# Designing a nanobody against DotD

The target is the DotD protein of Paracidovorax wautersii.

Target sequence: MSDEQAVPATARIDIDYVGPVENATRLLSRRLGWDFNVAGKKRSEVIVSLRHEQQDSVTILRDIGTQCGQRCDVHVEVVEGGKSSVALSYRD

Starting nanobody, numbered sequentially along the chain: EVQLVESGGGLVQAGGSLRLSCAASGSISSFKGMGWYRQAPGKQRVVVASISSSGKEYYSNSVKGRFTISRDNAKNTVYLQMNSLKPEDTAVYYCWLKTKSDSLYWGQGTQVTVSS

A model of the two together, with the target as the first chain:
Amino acid sequence: MSDEQAVPATARIDIDYVGPVENATRLLSRRLGWDFNVAGKKRSEVIVSLRHEQQDSVTILRDIGTQCGQRCDVHVEVVEGGKSSVALSYRD
Amino acid sequence: EVQLVESGGGLVQAGGSLRLSCAASGSISSFKGMGWYRQAPGKQRVVVASISSSGKEYYSNSVKGRFTISRDNAKNTVYLQMNSLKPEDTAVYYCWLKTKSDSLYWGQGTQVTVSS
Repeated sequence: MSDEQAVPATARIDIDYVGPVENATRLLSRRLGWDFNVAGKKRSEVIVSLRHEQQDSVTILRDIGTQCGQRCDVHVEVVEGGKSSVALSYRD
Repeated sequence: EVQLVESGGGLVQAGGSLRLSCAASGSISSFKGMGWYRQAPGKQRVVVASISSSGKEYYSNSVKGRFTISRDNAKNTVYLQMNSLKPEDTAVYYCWLKTKSDSLYWGQGTQVTVSS
């Protein structure tokens, strides 16, 4: 007897992007079929640069979080059998 | 150190066009992208358009189809062609450059005023 495991295969993404962090994170969340939330008070536009070939989406999301520095965080929650999510949280 | 100088702003009637230029100079060994953001009175600064070092373009929904970003690689210069201008495009436009070390530089801005 086996569980039906709907482990989402991490999508392999080609991306070449420079622009707002919020747009980048939203686009990736849509590619994953995950919920996307924005929290906190944006003080300024955060610009990220992404150049990846056949990179898994979680690694790209971590790259975004690194580029946020102290201005924002990217939180990823993977829920087996449910809806996973990404939250972009601006720090104050 | 990088310096950015914007030019091409001004007063124009609705429906008109302007072309902004931004020349980058200084210690630029390489960069990840350049672009424009704008700030209208009482509003937060927003990214309008950007272009990556490989030429990939981004446009905000408010300007898509009306504005075109382009770059002259030899001169480290980026341009913003603004067509079909509307009063809501009135803002100070700032050029920015993102280095490979993820530093962000920007200029002093150029005023664009679109009258109805």

Nothing here was measured: all structures and effects on binding are a model's predictions.

## Ser52Tyr + Leu104Val

Would one expect Ser52Tyr + Leu104Val to bind less well than the starting design?

Yes, far weaker binding is predicted, and the start remains the working design. The binder's Ser52, in CDR2, hydrogen-bonds to target Asp16, while its Leu104, in CDR3, rests against target Ile47. The variant has no reliable pose. Tyrosine may be too bulky and valine too short, but their effects cannot be separated.

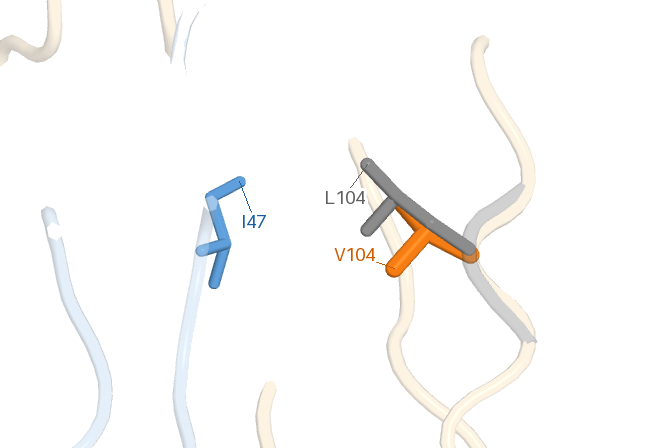
Leu104Val near target Ile47, overlaid on the earlier pose, with the old side chain gray, the new one orange and target residues blue. The close-ups each come from a single predicted structure, whose polar contacts are dashed; the description keeps to bonds found in a majority of the models.

## Tyr58Leu + Leu104Phe

Does Tyr58Leu + Leu104Phe damage the interface?

Yes, predicted binding suffers badly. The binder's Tyr58, in CDR2, lies against target Tyr17, Pro20 and Asn23, and the model cannot place the variant with confidence. Leucine lacks the flat ring that suits proline and aromatic neighbors, though phenylalanine could also crowd target Ile47.

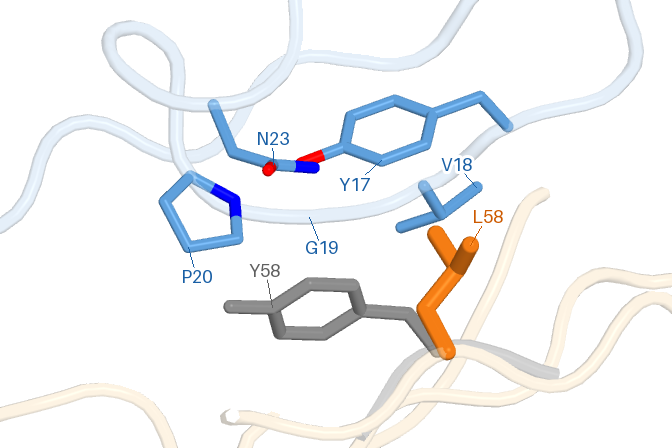
Tyr58Leu overlaid on the earlier pose, near target Tyr17, Pro20 and Asn23.

## Ser50Tyr + Leu104Val

Does Ser50Tyr + Leu104Val improve affinity?

No, predicted affinity drops sharply. The binder's Ser50, in CDR2, hydrogen-bonds to the backbone of target Val18, an approach probably too close for a large ring. Valine also shortens the binder's reach toward target Ile47. No convincing complex emerges.

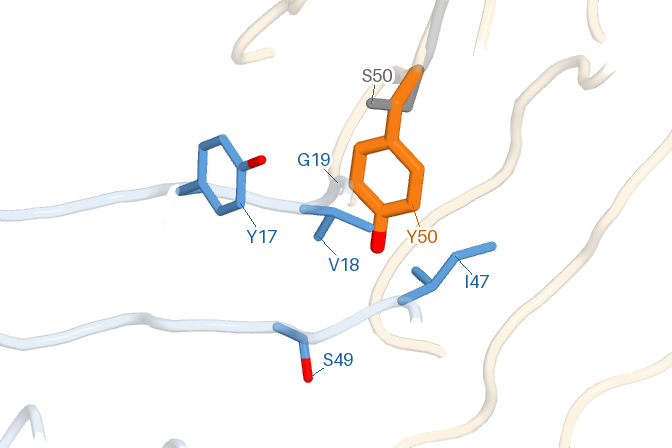
Ser50Tyr overlaid on the earlier pose, near target Tyr17, Val18 and Gly19.

## Lys56His + Tyr58Arg

Does Lys56His + Tyr58Arg give the target a stronger partner?

No, a much weaker one is predicted. The binder's Lys56, in CDR2, sits against target Asp16, and histidine is shorter and usually neutral. Arginine puts a flexible, charged chain where the binder's ring covered target Tyr17 and Pro20. Either could explain the loss of a dependable pose.

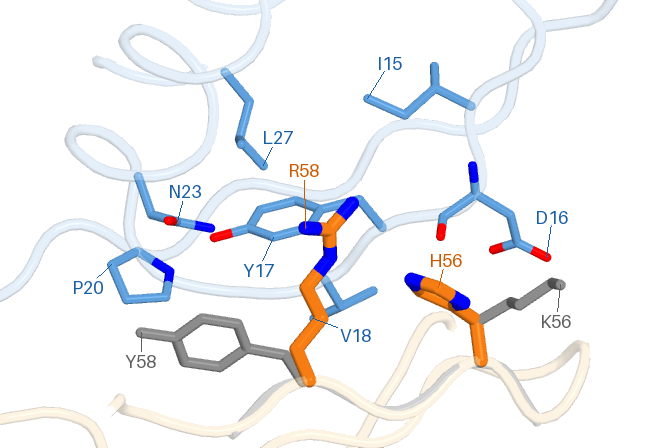
Lys56His + Tyr58Arg overlaid on the earlier pose, near target Asp16, Tyr17 and Pro20.

## Lys56Arg + Tyr58Asp

Is Lys56Arg + Tyr58Asp positive, negative or neutral for affinity?

Strongly negative, the model predicts. Arginine preserves the positive charge beside target Asp16, yet the docking becomes uncertain. Suspicion falls on aspartate, which is small, charged and ill suited to covering target Tyr17 and Pro20, although neither mutation is tested alone.

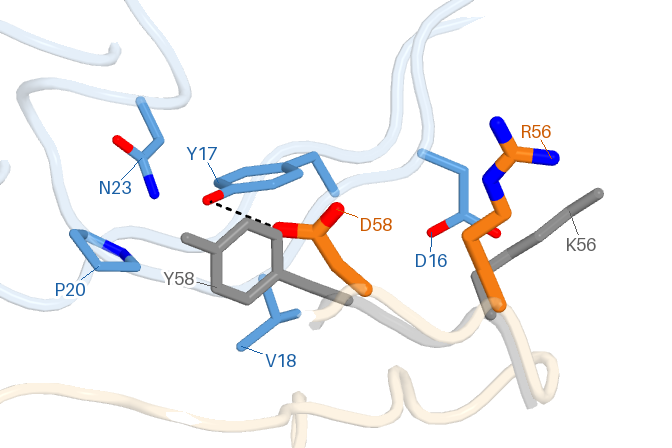
Lys56Arg + Tyr58Asp with target Asp16, Tyr17, Pro20 and Asn23.

## Lys98Leu + Asp102Arg

Does Lys98Leu + Asp102Arg outperform the working design?

Yes, it is predicted to bind better, and it becomes the working design. In CDR3, the binder's Asp102 only leaned on target Gln67. Arginine, longer and rich in hydrogen-bond donors, keeps that contact and bonds to both Gln67 and Ser49 of the target.

The binder's Lys98 bonded to the backbone of target Ile47 and lay along Ile47, Val48 and Ser49, whereas leucine only grazes the surface. In the binder's framework, Tyr37 gains contact with target Glu45, while Val47 loses its backbone bond to that residue. Arginine looks the likelier source of the gain, but that is an inference.

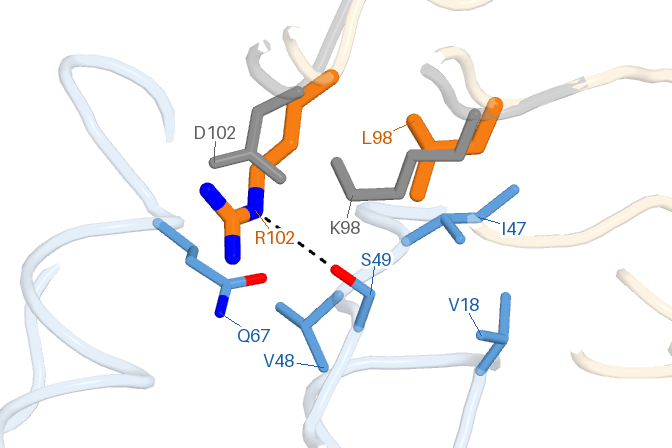
Lys98Leu + Asp102Arg with target Ile47, Ser49 and Gln67.

## Ser50Leu + Arg102Ser

Should Ser50Leu + Arg102Ser bind less well than the working design?

Yes, far poorer binding is expected. Leucine cannot make the side-chain hydrogen bond that serine offers the backbone of target Val18, and serine at binder position 102 is probably too short to bridge target Ser49 and Gln67. The model settles on no trustworthy pose.

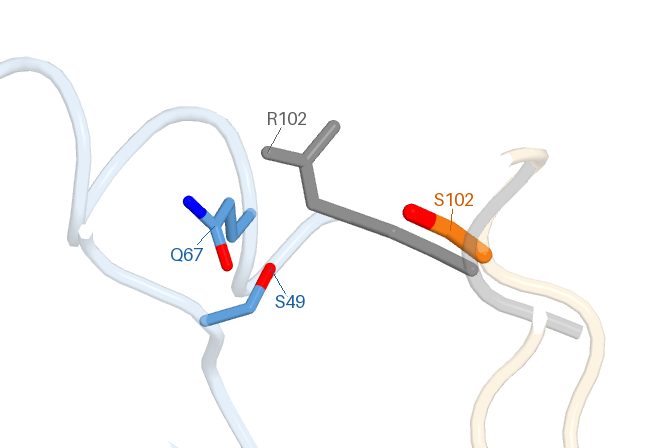
Arg102Ser overlaid on the earlier pose, near target Ser49 and Gln67.

## Ser50Thr + Ser52Met

Does Ser50Thr + Ser52Met harm the interface?

Yes, computed binding suffers severely, and no clear pose remains. Threonine keeps a hydroxyl for the backbone of target Val18 but adds a methyl group. Methionine replaces a small residue that bonds to target Asp16 and touches Val18. Either may overfill the space along this target strand.

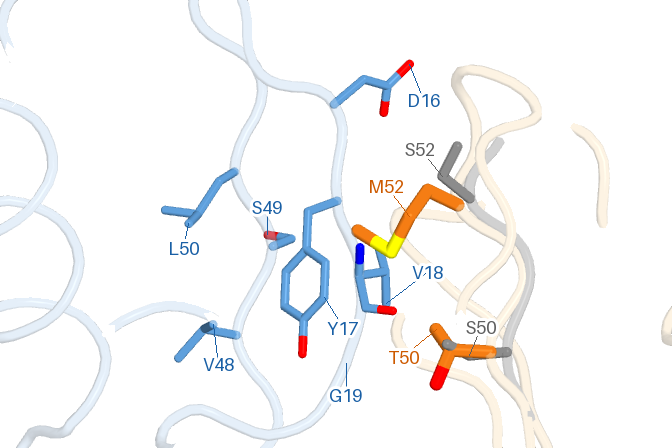
Ser50Thr + Ser52Met overlaid on the earlier pose, near target Asp16, Tyr17 and Val18.

## Ser52Thr + Lys56Ser

Does Ser52Thr + Lys56Ser raise affinity?

Yes, predicted affinity improves, and both mutations are carried forward. The binder's Thr52 retains the hydrogen bond to target Asp16 and now nestles against Asp16 and Tyr17 as well as Val18. Its Ser56 hydrogen-bonds to target Asp16, which lysine merely touched, and its Ser50 gains packing against target Val18. Short hydroxyl side chains seem to serve this aspartate well, even at the cost of a positive charge.

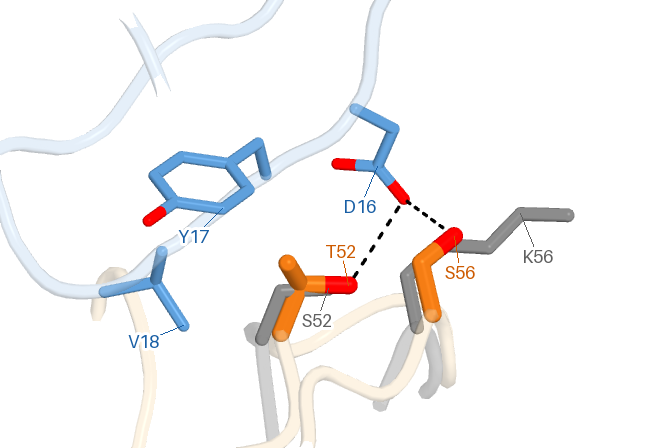
Ser52Thr + Lys56Ser with target Asp16, Tyr17 and Val18.

## Leu98Ser + Arg102Asn

Does Leu98Ser + Arg102Asn make a stronger partner for the target?

No, the model predicts a weaker one, so the working design stays. The binder's Ser98 gains a hydrogen bond to target Ser49, and its Ser53 gains one to target Arg51. But asparagine only touches target Gln67, giving up arginine's bonds to Gln67 and to the side chain and backbone of Ser49. The gains apparently fail to replace that bridge.

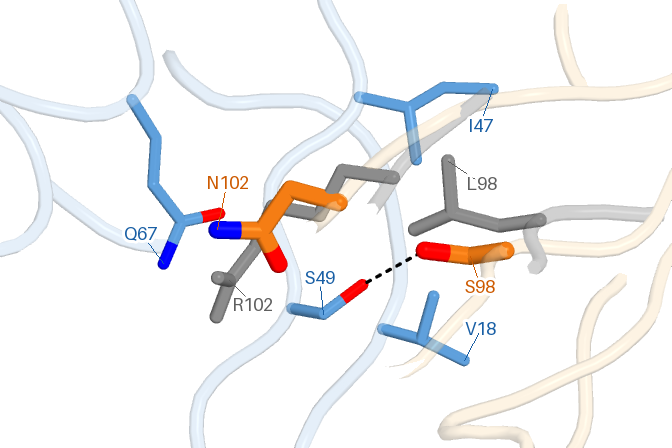
Leu98Ser + Arg102Asn with target Ile47, Ser49 and Gln67.

## Tyr58Lys + Arg102Lys

How does Tyr58Lys + Arg102Lys rate for affinity?

Heavily negative, by prediction, and without a credible pose. At binder position 58, lysine removes the ring lying on target Tyr17, Pro20 and Asn23. At 102 it keeps the charge but lacks the broad guanidinium group that can span target Ser49 and Gln67. Both losses may matter.

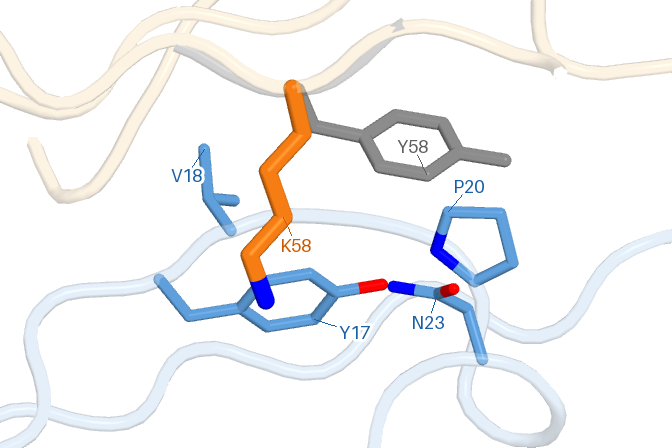
Tyr58Lys overlaid on the earlier pose, near target Tyr17, Pro20 and Asn23.

## Ser54Ile + Glu57Thr

Does Ser54Ile + Glu57Thr outdo the working design at binding?

Yes, it does in the model, and it becomes the working design. In CDR2, the binder's Ile54 trades serine's hydrogen bond to target Asp16 for packing against Asp16 and Arg51, whose carbon stems can support a nonpolar neighbor. The binder's Ser53 also bonds to target Arg51. Binder position 57 makes no lasting contact before or after, so contacts cannot explain any part it plays.

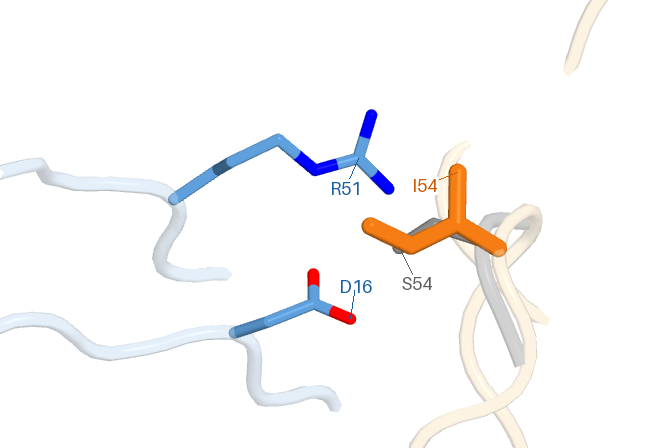
Ser54Ile with target Asp16 and Arg51.

## Thr52Ala + Ile54Val

Would one anticipate weaker binding from Thr52Ala + Ile54Val?

Yes, weaker binding is predicted. Alanine touches only target Val18, losing threonine's bond to Asp16 and its packing on Asp16 and Tyr17. Valine still meets target Asp16 and Arg51. The binder's Ser56 gains a bond to the backbone of target Asp16, but its Ser50 no longer packs against target Val18 and its Ser53 releases target Arg51. The smaller side chains seem to loosen the fit of CDR2.

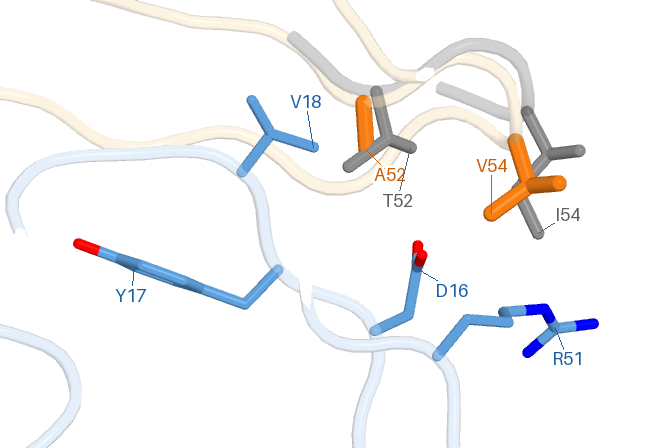
Thr52Ala + Ile54Val with target Asp16, Tyr17, Val18 and Arg51.

## Gly33Leu + Thr52Lys

Is Gly33Leu + Thr52Lys detrimental to the interface?

Yes, predicted binding deteriorates greatly, and the pose becomes unreliable. The binder's Gly33, in CDR1, just brushes target Val18, and there may be no room for leucine. Lysine could in principle pair with target Asp16, but is probably too long for threonine's niche.

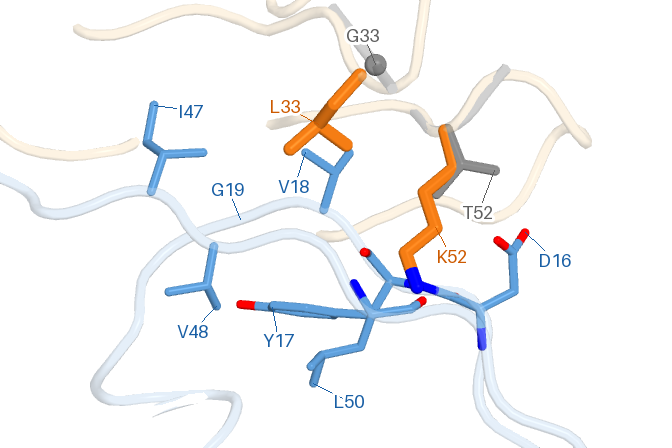
Gly33Leu + Thr52Lys overlaid on the earlier pose, near target Asp16, Tyr17 and Val18.

## Thr52Leu + Leu98Ser

Does Thr52Leu + Leu98Ser strengthen binding?

No, predicted affinity falls steeply, with no secure placement on the target. The binder's Leu98 has only glancing contacts, and an earlier variant with serine there still docked. That points tentatively to Leu52, which adds bulk and cannot offer target Asp16 a hydroxyl.

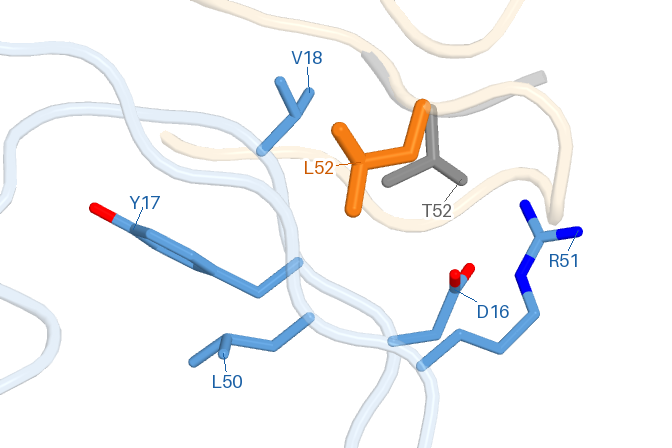
Thr52Leu overlaid on the earlier pose, near target Asp16, Tyr17 and Val18.

## Thr52Ile + Ile54Val

Does Thr52Ile + Ile54Val offer the target a stronger partner?

No, a far weaker one is expected, with no well-defined pose. Thr52Ala + Ile54Val still docked and differs only at binder position 52, so isoleucine accounts for the further decline. Neither alanine nor isoleucine can bond to target Asp16 through its side chain, which suggests that bulk does the extra harm.

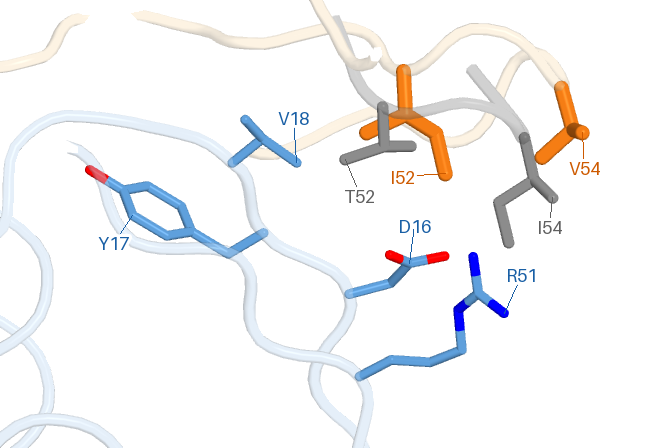
Thr52Ile + Ile54Val overlaid on the earlier pose, near target Asp16, Tyr17, Val18 and Arg51.

## What DotD wants from a binder

The best design carries Ser52Thr + Ser54Ile + Lys56Ser + Glu57Thr + Lys98Leu + Asp102Arg. It is predicted to bind far better than the start, with a confidently modelled interface.

Final sequence: EVQLVESGGGLVQAGGSLRLSCAASGSISSFKGMGWYRQAPGKQRVVVASITSIGSTYYSNSVKGRFTISRDNAKNTVYLQMNSLKPEDTAVYYCWLLTKSRSLYWGQGTQVTVSS

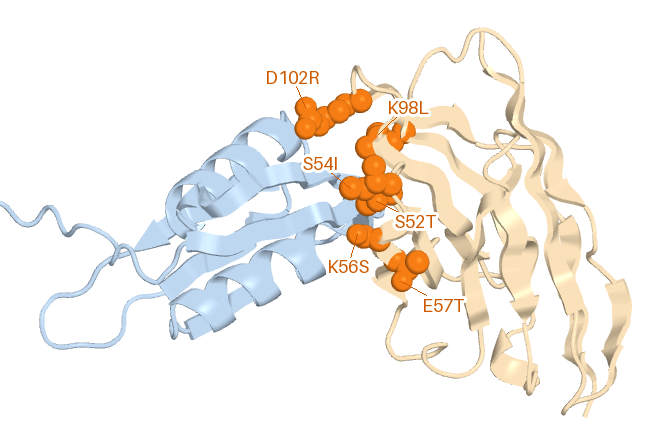
The final complex, with the target pale blue, the binder pale orange and side chains that differ from the start as orange spheres.

The predictions favor small hydroxyl side chains in CDR2: Ser50 for the backbone of target Val18, and Thr52 and Ser56 for target Asp16. Beside them, the binder's Ser53 bonds to target Arg51, and its nonpolar Ile54 covers target Asp16 and Arg51. They also favor the ring of Tyr58 over target Tyr17, Pro20 and Asn23, and the long reach of Arg102 between target Ser49 and Gln67.

The binder's Tyr37, Val47, Trp96 and Leu104 supply hydrophobic packing around target Ile47. Its Gln44 bonds to the backbone of target Lys42, and its Val47 regains the backbone bond to target Glu45. Of these, only Leu104 was varied.

The predictions argue against anything larger than threonine at binder position 52, and against replacing the binder's Ser50, Tyr58, Arg102 or Leu104. Since mutations always came in pairs, the evidence is firmest for position 52 and more tentative elsewhere.